The binder covers a mixed surface on its target, a LysM domain-containing protein from a Planctomycetota bacterium. Strands supply tyrosines, valines and several arginines, while the adjoining loops add a phenylalanine, a cysteine and an aspartate. The structures described here, and every gain or loss in binding, come from computation rather than measurement.

The target sequence is: MVLFVVGCASPGAQPPTAELVEPPDVIESPPAVAKSEETHPPAGTVAYQVRRGDTLYSIAKRFKTTVSALRALNRERLKGGLRAGDVILVPSPSVPEFVADEEFLMPVEGKVVVGFGQRRDGALIEGIDMEVEEGAAVKASRTGVVVYVSHNFGSYGGLVVMRHGDYRTVYGYLKKIYVRAGQKVGQGMVIGRAGRRFHFRIYRGCEALPPLRFVRRR

The starting design, a minibinder of 67 residues, is: SVKKTNREIKEFEKMNQSANKMLKKASKSGKKKENRRIRKLIKGAIAKLIRLLERREREEEEERERE

Here is the predicted structure of the unmutated complex.
């Protein structure tokens, strides 16, 4: 039995246009999937990926909202319960501009191929370069505010800068960007997607800091 | 002023877009030395952007305090 069917949790799970059901069949039309991925959350909300060990209570507490509000926002998404990996909507107005003493998260998993202070093209790199899986989701390293977005920042491609109190983070080599300047974004929220490379910097004021000494891997 | 700093950021972005066009031309024509020179320039651009963003934030705070 390759696939496990569970009660009324059911059957029409969502295969239709995705075509990414169990063994890959011949791929359906990619444009439909791309449209889904480009849809922004409704105004006043942001997307949050449920972590192992989360409850609606812990998520509500983190986003300074209520279990009732989360259920109301996610009535259909929560019919089968809350599961790790699910993406649910949380209220955007509860995202603060800054969280004191919050640790930096590594924005994406991958291999560091250029370290802080190494030379490339005759210049010292004020951050790190990574090799990552194509299309990897890039997450905000800390809760903060987006202060700069460019879809074409030279060889760095898409670039986002966020502010976290006295700190700023830079996210480069982005292929897609889901945020705009002025937007409040919580730690771990997806802000864009990388191609095969990713660039990351941390600044305090104007001083570049070695990112690998500050990030906490997840 | 915030207006002046915002204008400087816009001008900086235009310069960076021009550098990207030059980088693509140098890559297509195989001008490796020119390509490296442009890449070095772009690597310094992020630090300059951070200085402009820091300046804008200070100016915004100063304007709020005058109210």
């Amino acid at each position: 039995m390759v696939l496990f069917v569970v009660g009324c949790a059911s059957p029409g799970a969502q295969p239709p246009t995705a075509e990414l059901v169990e063994p890959p069949d011949v791929i359906e039309s990619p444009p439909a999937v791309a449209k889904s991925e480009e849809t922004h959350p409704p105004a006043g909300t942001v997307a949050y990926q449920v972590r192992r060990g989360d409850t609606l209570y812990s998520i509500a507490k983190r986003f300074k909202t209520t279990v009732s509000a989360l259920r109301a926002l996610n009535r259909e998404r929560l019919k089968g319960g809350l599961r790790a990996g699910d993406v649910i909507l949380v209220p955007s107005p509860s995202v603060p501009e800054f969280v004191a003493d919050e640790e930096f998260l590594m924005p994406v998993e991958g291999k560091v191929v250029v370290g802080f202070g190494q030379r490339r093209d005759g210049a010292l790199i004020e951050g790190i370069d990574m090799e990552v899986e194509e299309g990897a989701a890039v997450k905000a390293s800390r809760t903060g505010v987006v202060v700069y977005v460019s879809h074409n920042f030279g060889s760095y491609g898409g670039l986002v800068v966020m502010r976290h109190g006295d700190y700023r983070t830079v996210y480069g080599y982005l292929k897609k960007i889901y945020v705009r300047a002025g937007q409040k974004v919580g730690q771990g929220m997806v802000i864009g997607r990388a191609g095969r490379r990713f660039h990351f910097r941390i600044y305090r004021g104007c001083e570049a800091l070695p990112p690998l000494r500050f990030v906490r891997r997840r | 002023s915030v207006k002046k700093t915002n204008r400087e950021i816009k001008e900086f972005e235009k310069m960076n877009q021009s550098a990207n066009k030059m980088l693509k031309k140098a890559s297509k024509s195989g001008k490796k030395k020119e390509n490296r020179r442009i890449r070095k320039l772009i690597k310094g651009a992020i630090a300059k952007l951070i200085r402009l963003l820091e300046r804008r934030e200070r100016e915004e705070e100063e304007e709020r305090e005058r109210e």

Binder helix 2 makes most of the contacts. Its I46, L49 and L53 lie across a hydrophobic patch that includes target Y148, F153 and Y156. Salt bridges flank this patch, from binder K43 to target D121 on one side and from binder E54 and E57 to target arginines on the other. Helix 1 adds contacts with target Y148, F153 and G154. Each variant is built on the best design so far and compared with it.

The first variant, L53F, enlarges a helix 2 leucine that rests against target Y148 and V161. Predicted binding is essentially unchanged, and leucine stays. The phenylalanine keeps Y148 and trades V161 for target V147 and R168, while the binder shifts and its R56 loses a hydrogen bond to the V147 backbone. The gains and losses may simply cancel.

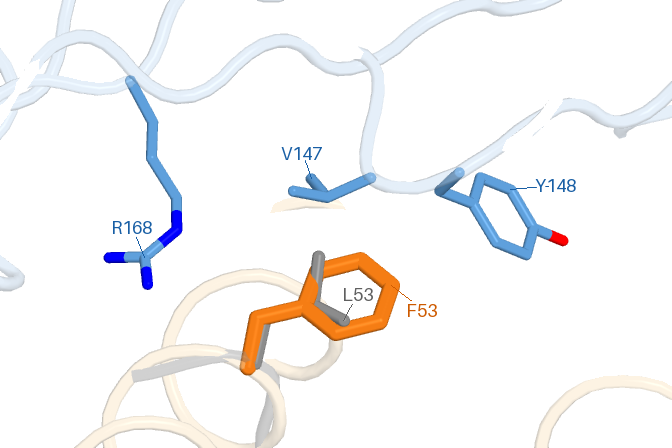
L53F beside target V147, Y148 and R168, with the old side chain in gray, the new one in orange and target residues in blue. In every panel, a dashed line is a polar contact in that particular model; the text follows the consensus of the predictions, so the two can differ.

One turn earlier, L49W puts tryptophan in place of a leucine that touches both target Y148 and F153. This variant underperforms in silico by a wide margin. The tryptophan retains only Y148, and the binder moves, rearranging contacts as far away as its N20. The indole is probably too bulky for the space by the two target rings.

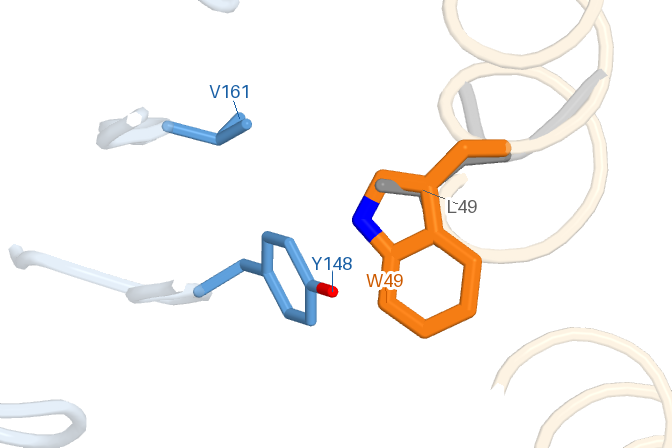
L49W with target Y148 and V161.

R56N shortens the helix 2 arginine that hydrogen-bonds to the backbone of target V147. The predicted effect is neutral, so arginine remains. Asparagine makes no lasting contact, but the binder repositions and its N20 gains hydrogen bonds to the backbone of target N152 and G154. The original bond appears to be either minor or replaceable.

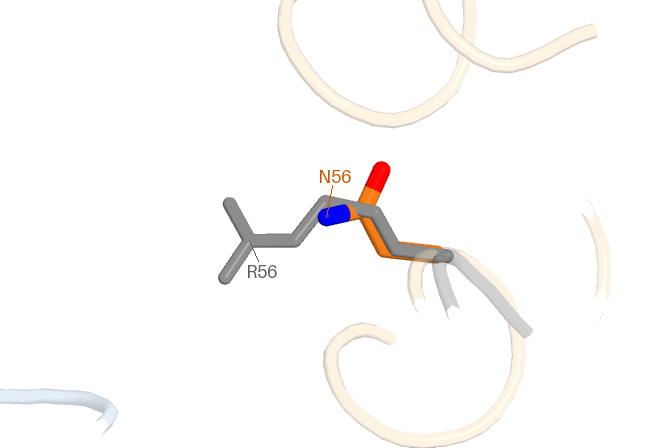
R56N, with no target residue near enough to be drawn.

I38L exchanges one aliphatic side chain for another at a helix 2 position with no persistent target contact. The variant outperforms the starting design in silico and is carried forward. Leucine also stays clear of the target, and binder R36, K40 and K43 each give up an interaction, so the contacts do not explain the gain. Leucine's greater helix propensity is one possible cause.

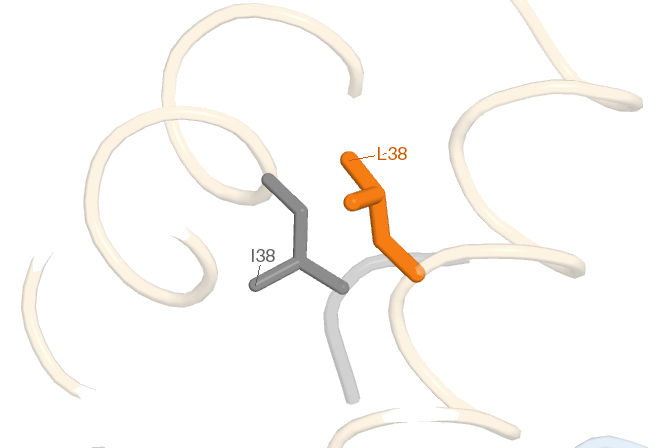
I38L, with no target residue within drawing distance.

In the design carrying L38, E13 on helix 1 forms a hydrogen bond with target Y148, and E13K reverses its charge. Predicted binding holds level, and the substitution is not kept. Lysine lies against Y148 without the hydrogen bond, and binder Q17 loses its bond to the backbone of target N152, among other small exchanges. A negative charge does not seem essential here.

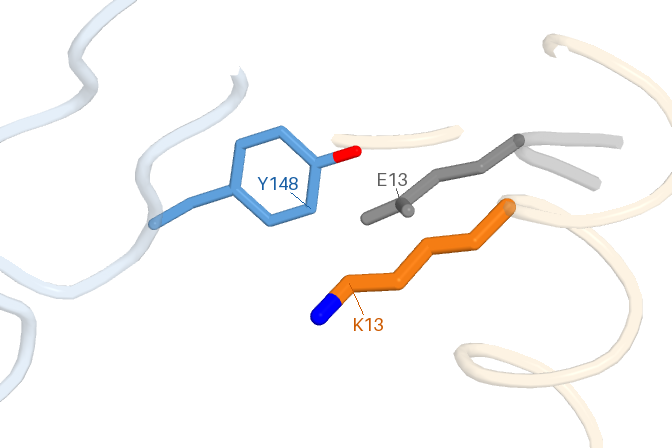
E13K next to target Y148.

R51E reverses a charge on helix 2, where the arginine leans on C206 in a target loop. The variant neither outperforms nor underperforms in silico. Glutamate touches the same cysteine, which suggests that this contact depends little on charge.

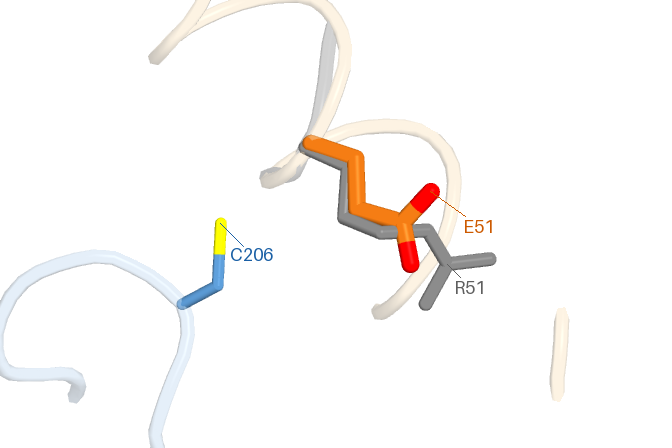
R51E next to target C206.

R51Q replaces the same arginine, still against target C206, with an uncharged amide. Its predicted effect is negligible, and R51 is retained. Glutamine also preserves the contact. Since positive, negative and neutral residues fare alike, the methylene groups they share may be all that the cysteine needs.

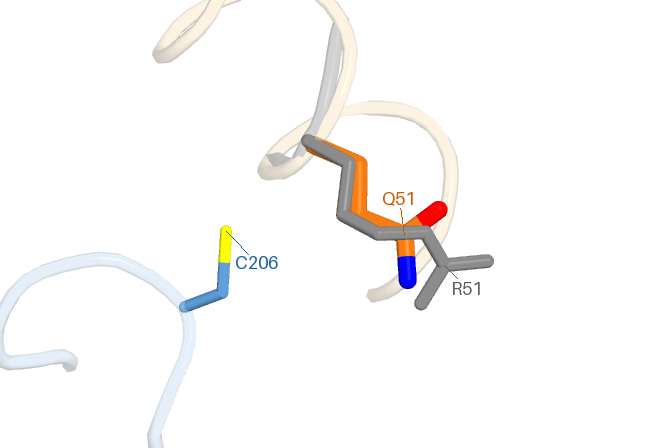
R51Q next to target C206.

I46F introduces a ring in the middle of helix 2, where isoleucine sits among target F153, Y156, V170 and R201. In silico it matches the best design so far, which keeps its isoleucine. Phenylalanine holds all those neighbors and reaches target L159, but the binder shifts and its R51 leaves target C206. The site apparently has room for a ring, though filling it brings no net benefit.

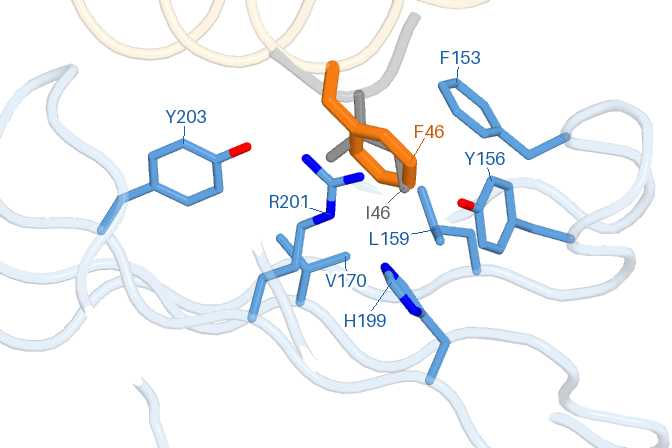
I46F among target F153, Y156, L159, V170 and R201.

On helix 1, N20Q adds a methylene group to an asparagine that contacts target G154 and S155. There is no appreciable predicted effect, and the variant is set aside. Glutamine leaves that loop for target I27, plausibly exchanging one modest contact for another.

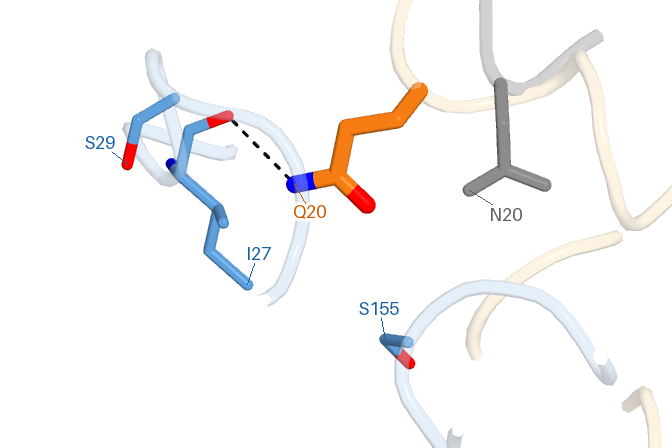
N20Q with target I27, S29 and S155.

E13F substitutes an aromatic ring for the glutamate that hydrogen-bonds to target Y148. The predicted effect is negative. Phenylalanine only grazes target Y148 and S150, the binder moves, and its Q17 loses the bond to target N152. Lysine gives up the same hydrogen bonds at no cost, so the likelier problem is a rigid ring that cannot settle against Y148 as a flexible chain can.

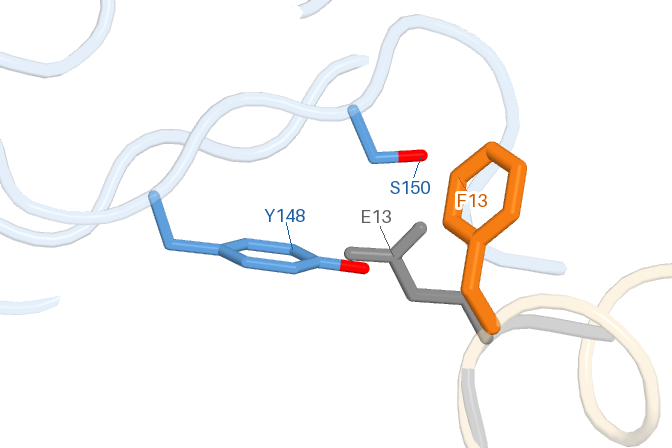
E13F with target Y148 and S150.

I50V trims a carbon from the helix 2 isoleucine that meets target Y203 and C206. The two designs are about level in silico, and isoleucine stays. Valine still reaches Y203 but not C206, implying that the cysteine contact contributes little from this position.

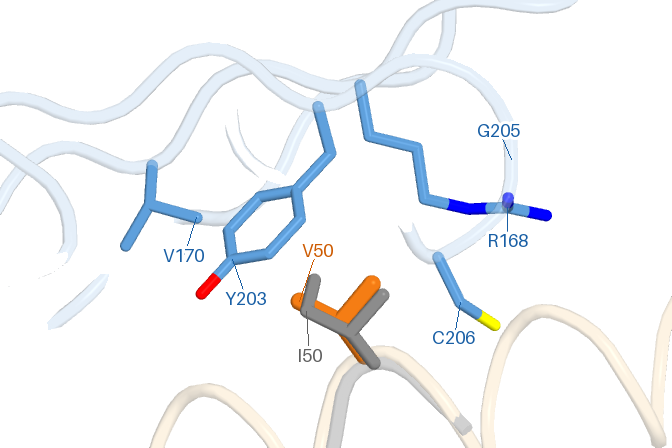
I50V with target R168, V170, Y203, G205 and C206.

L49F places phenylalanine where the binder's leucine meets target Y148 and F153. Here the predicted effect is strongly negative. The new ring touches both residues, but the binder is displaced: its I9 loses target Y148, its A45 loses target F153, and its Q17 loses the bond to target N152. Together with L49W, this suggests a tight site where aromatic bulk disturbs the seating of both helices.

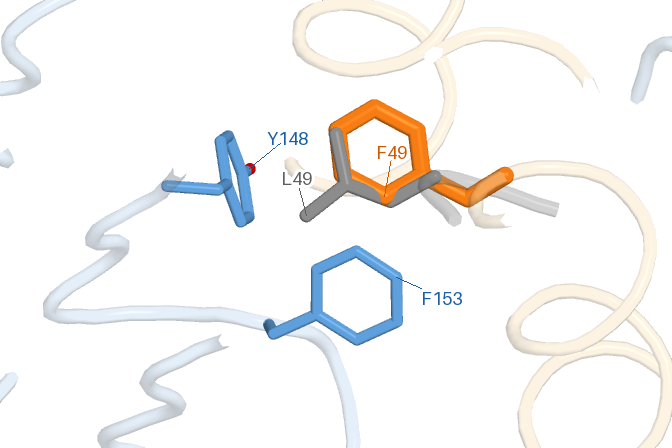
L49F with target Y148 and F153.

N20Y brings a tyrosine to the helix 1 position where asparagine lies against target G154 and S155. It outperforms the best design so far in silico and is kept alongside L38. Tyrosine contacts the same two residues. Glycine leaves the loop backbone exposed, and a flat ring may cover it more fully than asparagine does, whereas glutamine turns away from it.

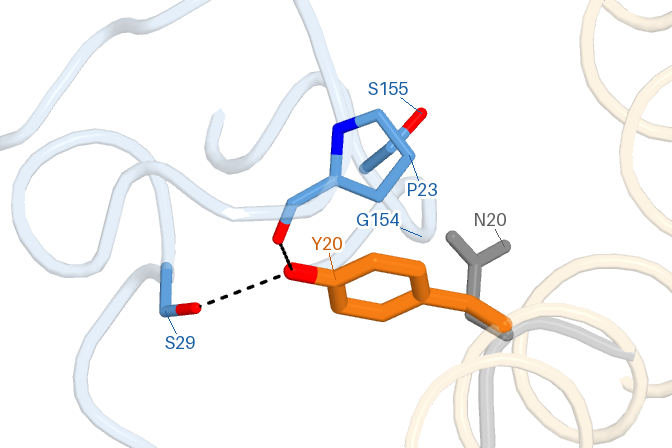
N20Y with target P23, S29, G154 and S155.

With Y20 in place, binder E13 hydrogen-bonds to both target Y148 and S150, and E13D shortens it while preserving its charge. The variant underperforms in silico. Aspartate keeps the bond to Y148 but loses S150, and the binder shifts. Across the residues tried here, reach and flexibility seem to matter more than charge, since glutamate and lysine both offer them.

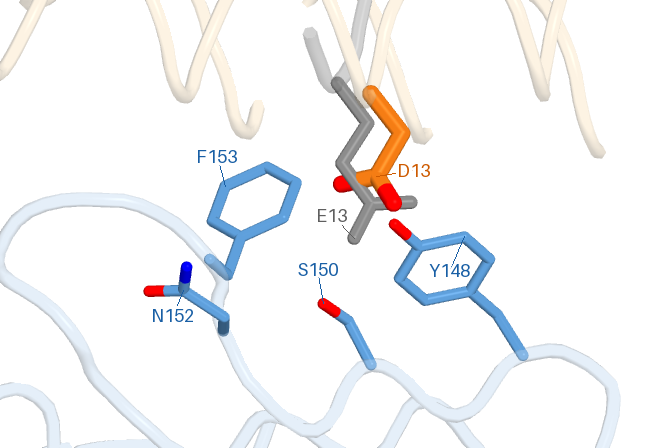
E13D with target Y148, S150, N152 and F153.

A47G removes the methyl group of a helix 2 alanine that only brushes target E126, R201 and Y203. Predicted binding scarcely moves, and alanine is retained. Glycine is in equally marginal contact with those residues, so the methyl group probably adds little to the interface.

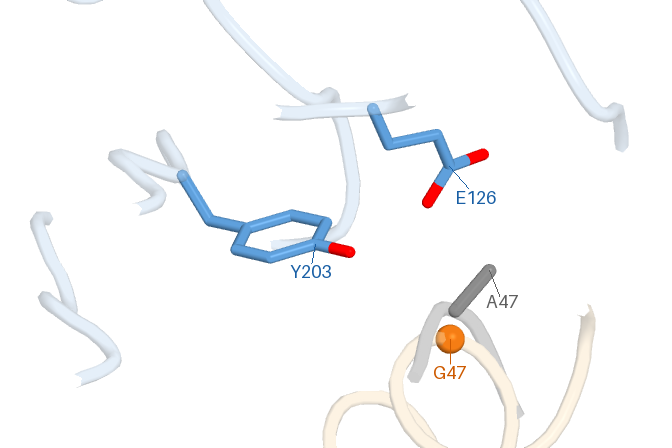
A47G with target E126 and Y203.

L23M/L41F/K43R alters three binder positions together. Beforehand, L23 touches target P23, L41 has no stable target contact, and K43 lies against target R120, D121 and A123. The predicted effect is positive, and all three substitutions are carried forward. The binder repositions, with neither M23 nor F41 in regular contact with the target, while R43 rests against target R120 and I125 and forms a salt bridge with D121. Arginine's guanidinium group pairs well with a carboxylate, but no variant isolates this substitution, and the other two could act through the binder's own packing.

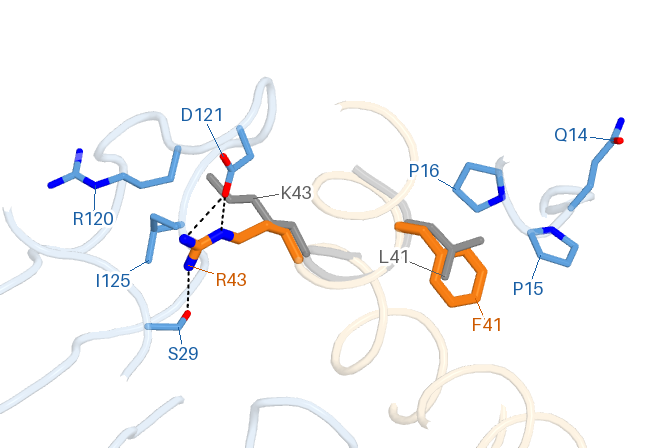
K43R and L41F, with target residues including P15, P16, R120, D121 and I125.

M22E puts a charge in place of a helix 1 methionine that makes no sustained contact with the target. The variant performs on a par with its parent in silico and is not adopted. Glutamate finds no steady partner either, consistent with a position outside the interface.

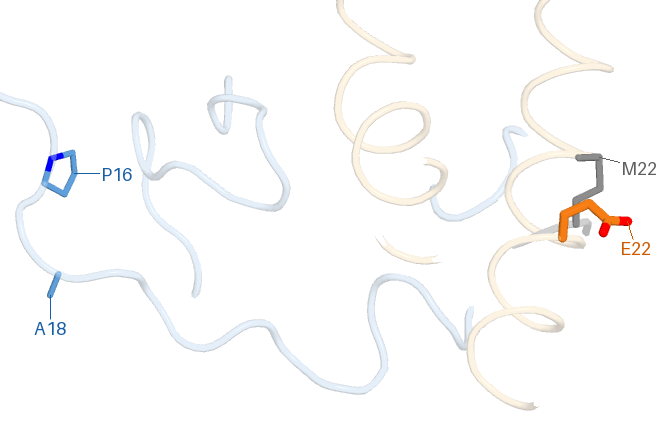
M22E with target P16 and A18.

The best design overall carries N20Y/L23M/I38L/L41F/K43R. It far outperforms the starting design in silico, and its interface is predicted with confidence.

Its sequence is: SVKKTNREIKEFEKMNQSAYKMMKKASKSGKKKENRRLRKFIRGAIAKLIRLLERREREEEEERERE

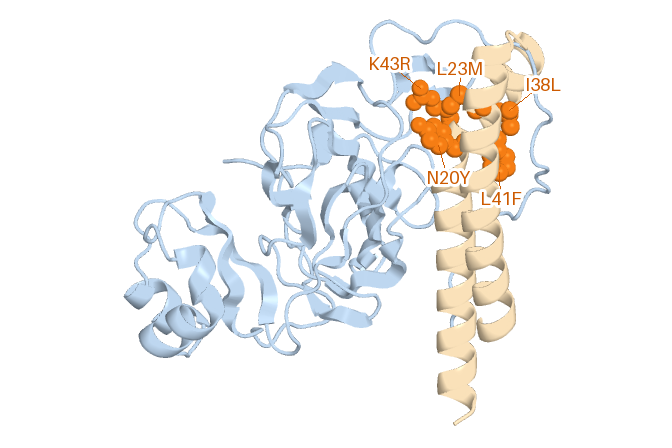
The final complex, with the target in pale blue, the binder in pale orange and the side chains that differ from the start as orange spheres.

The predictions favor a binder that lays a closely fitted hydrophobic stripe across target Y148, F153 and Y156, carried by binder I46, L49 and L53. Position 49 appears the least forgiving and is best left as leucine, whereas positions 46 and 53 accept phenylalanine without gain. In the favored design, complementary charges border the stripe: binder R39 and R43 pair with target D121, and binder E54 and E57 engage target R168, with E57 also reaching R163. These pairs are not tested individually, and R43 is supported only together with M23 and F41.

On helix 1, the predictions favor tyrosine at position 20, over target G154 and S155, and a long, flexible polar residue at position 13, where glutamate reaches target Y148 and S150. Away from the interface they prefer leucine to isoleucine at binder position 38, while positions 22, 47, 50, 51 and 56 tolerate the substitutions tried. The choices to avoid are aspartate or phenylalanine at binder position 13 and, above all, an aromatic side chain at position 49.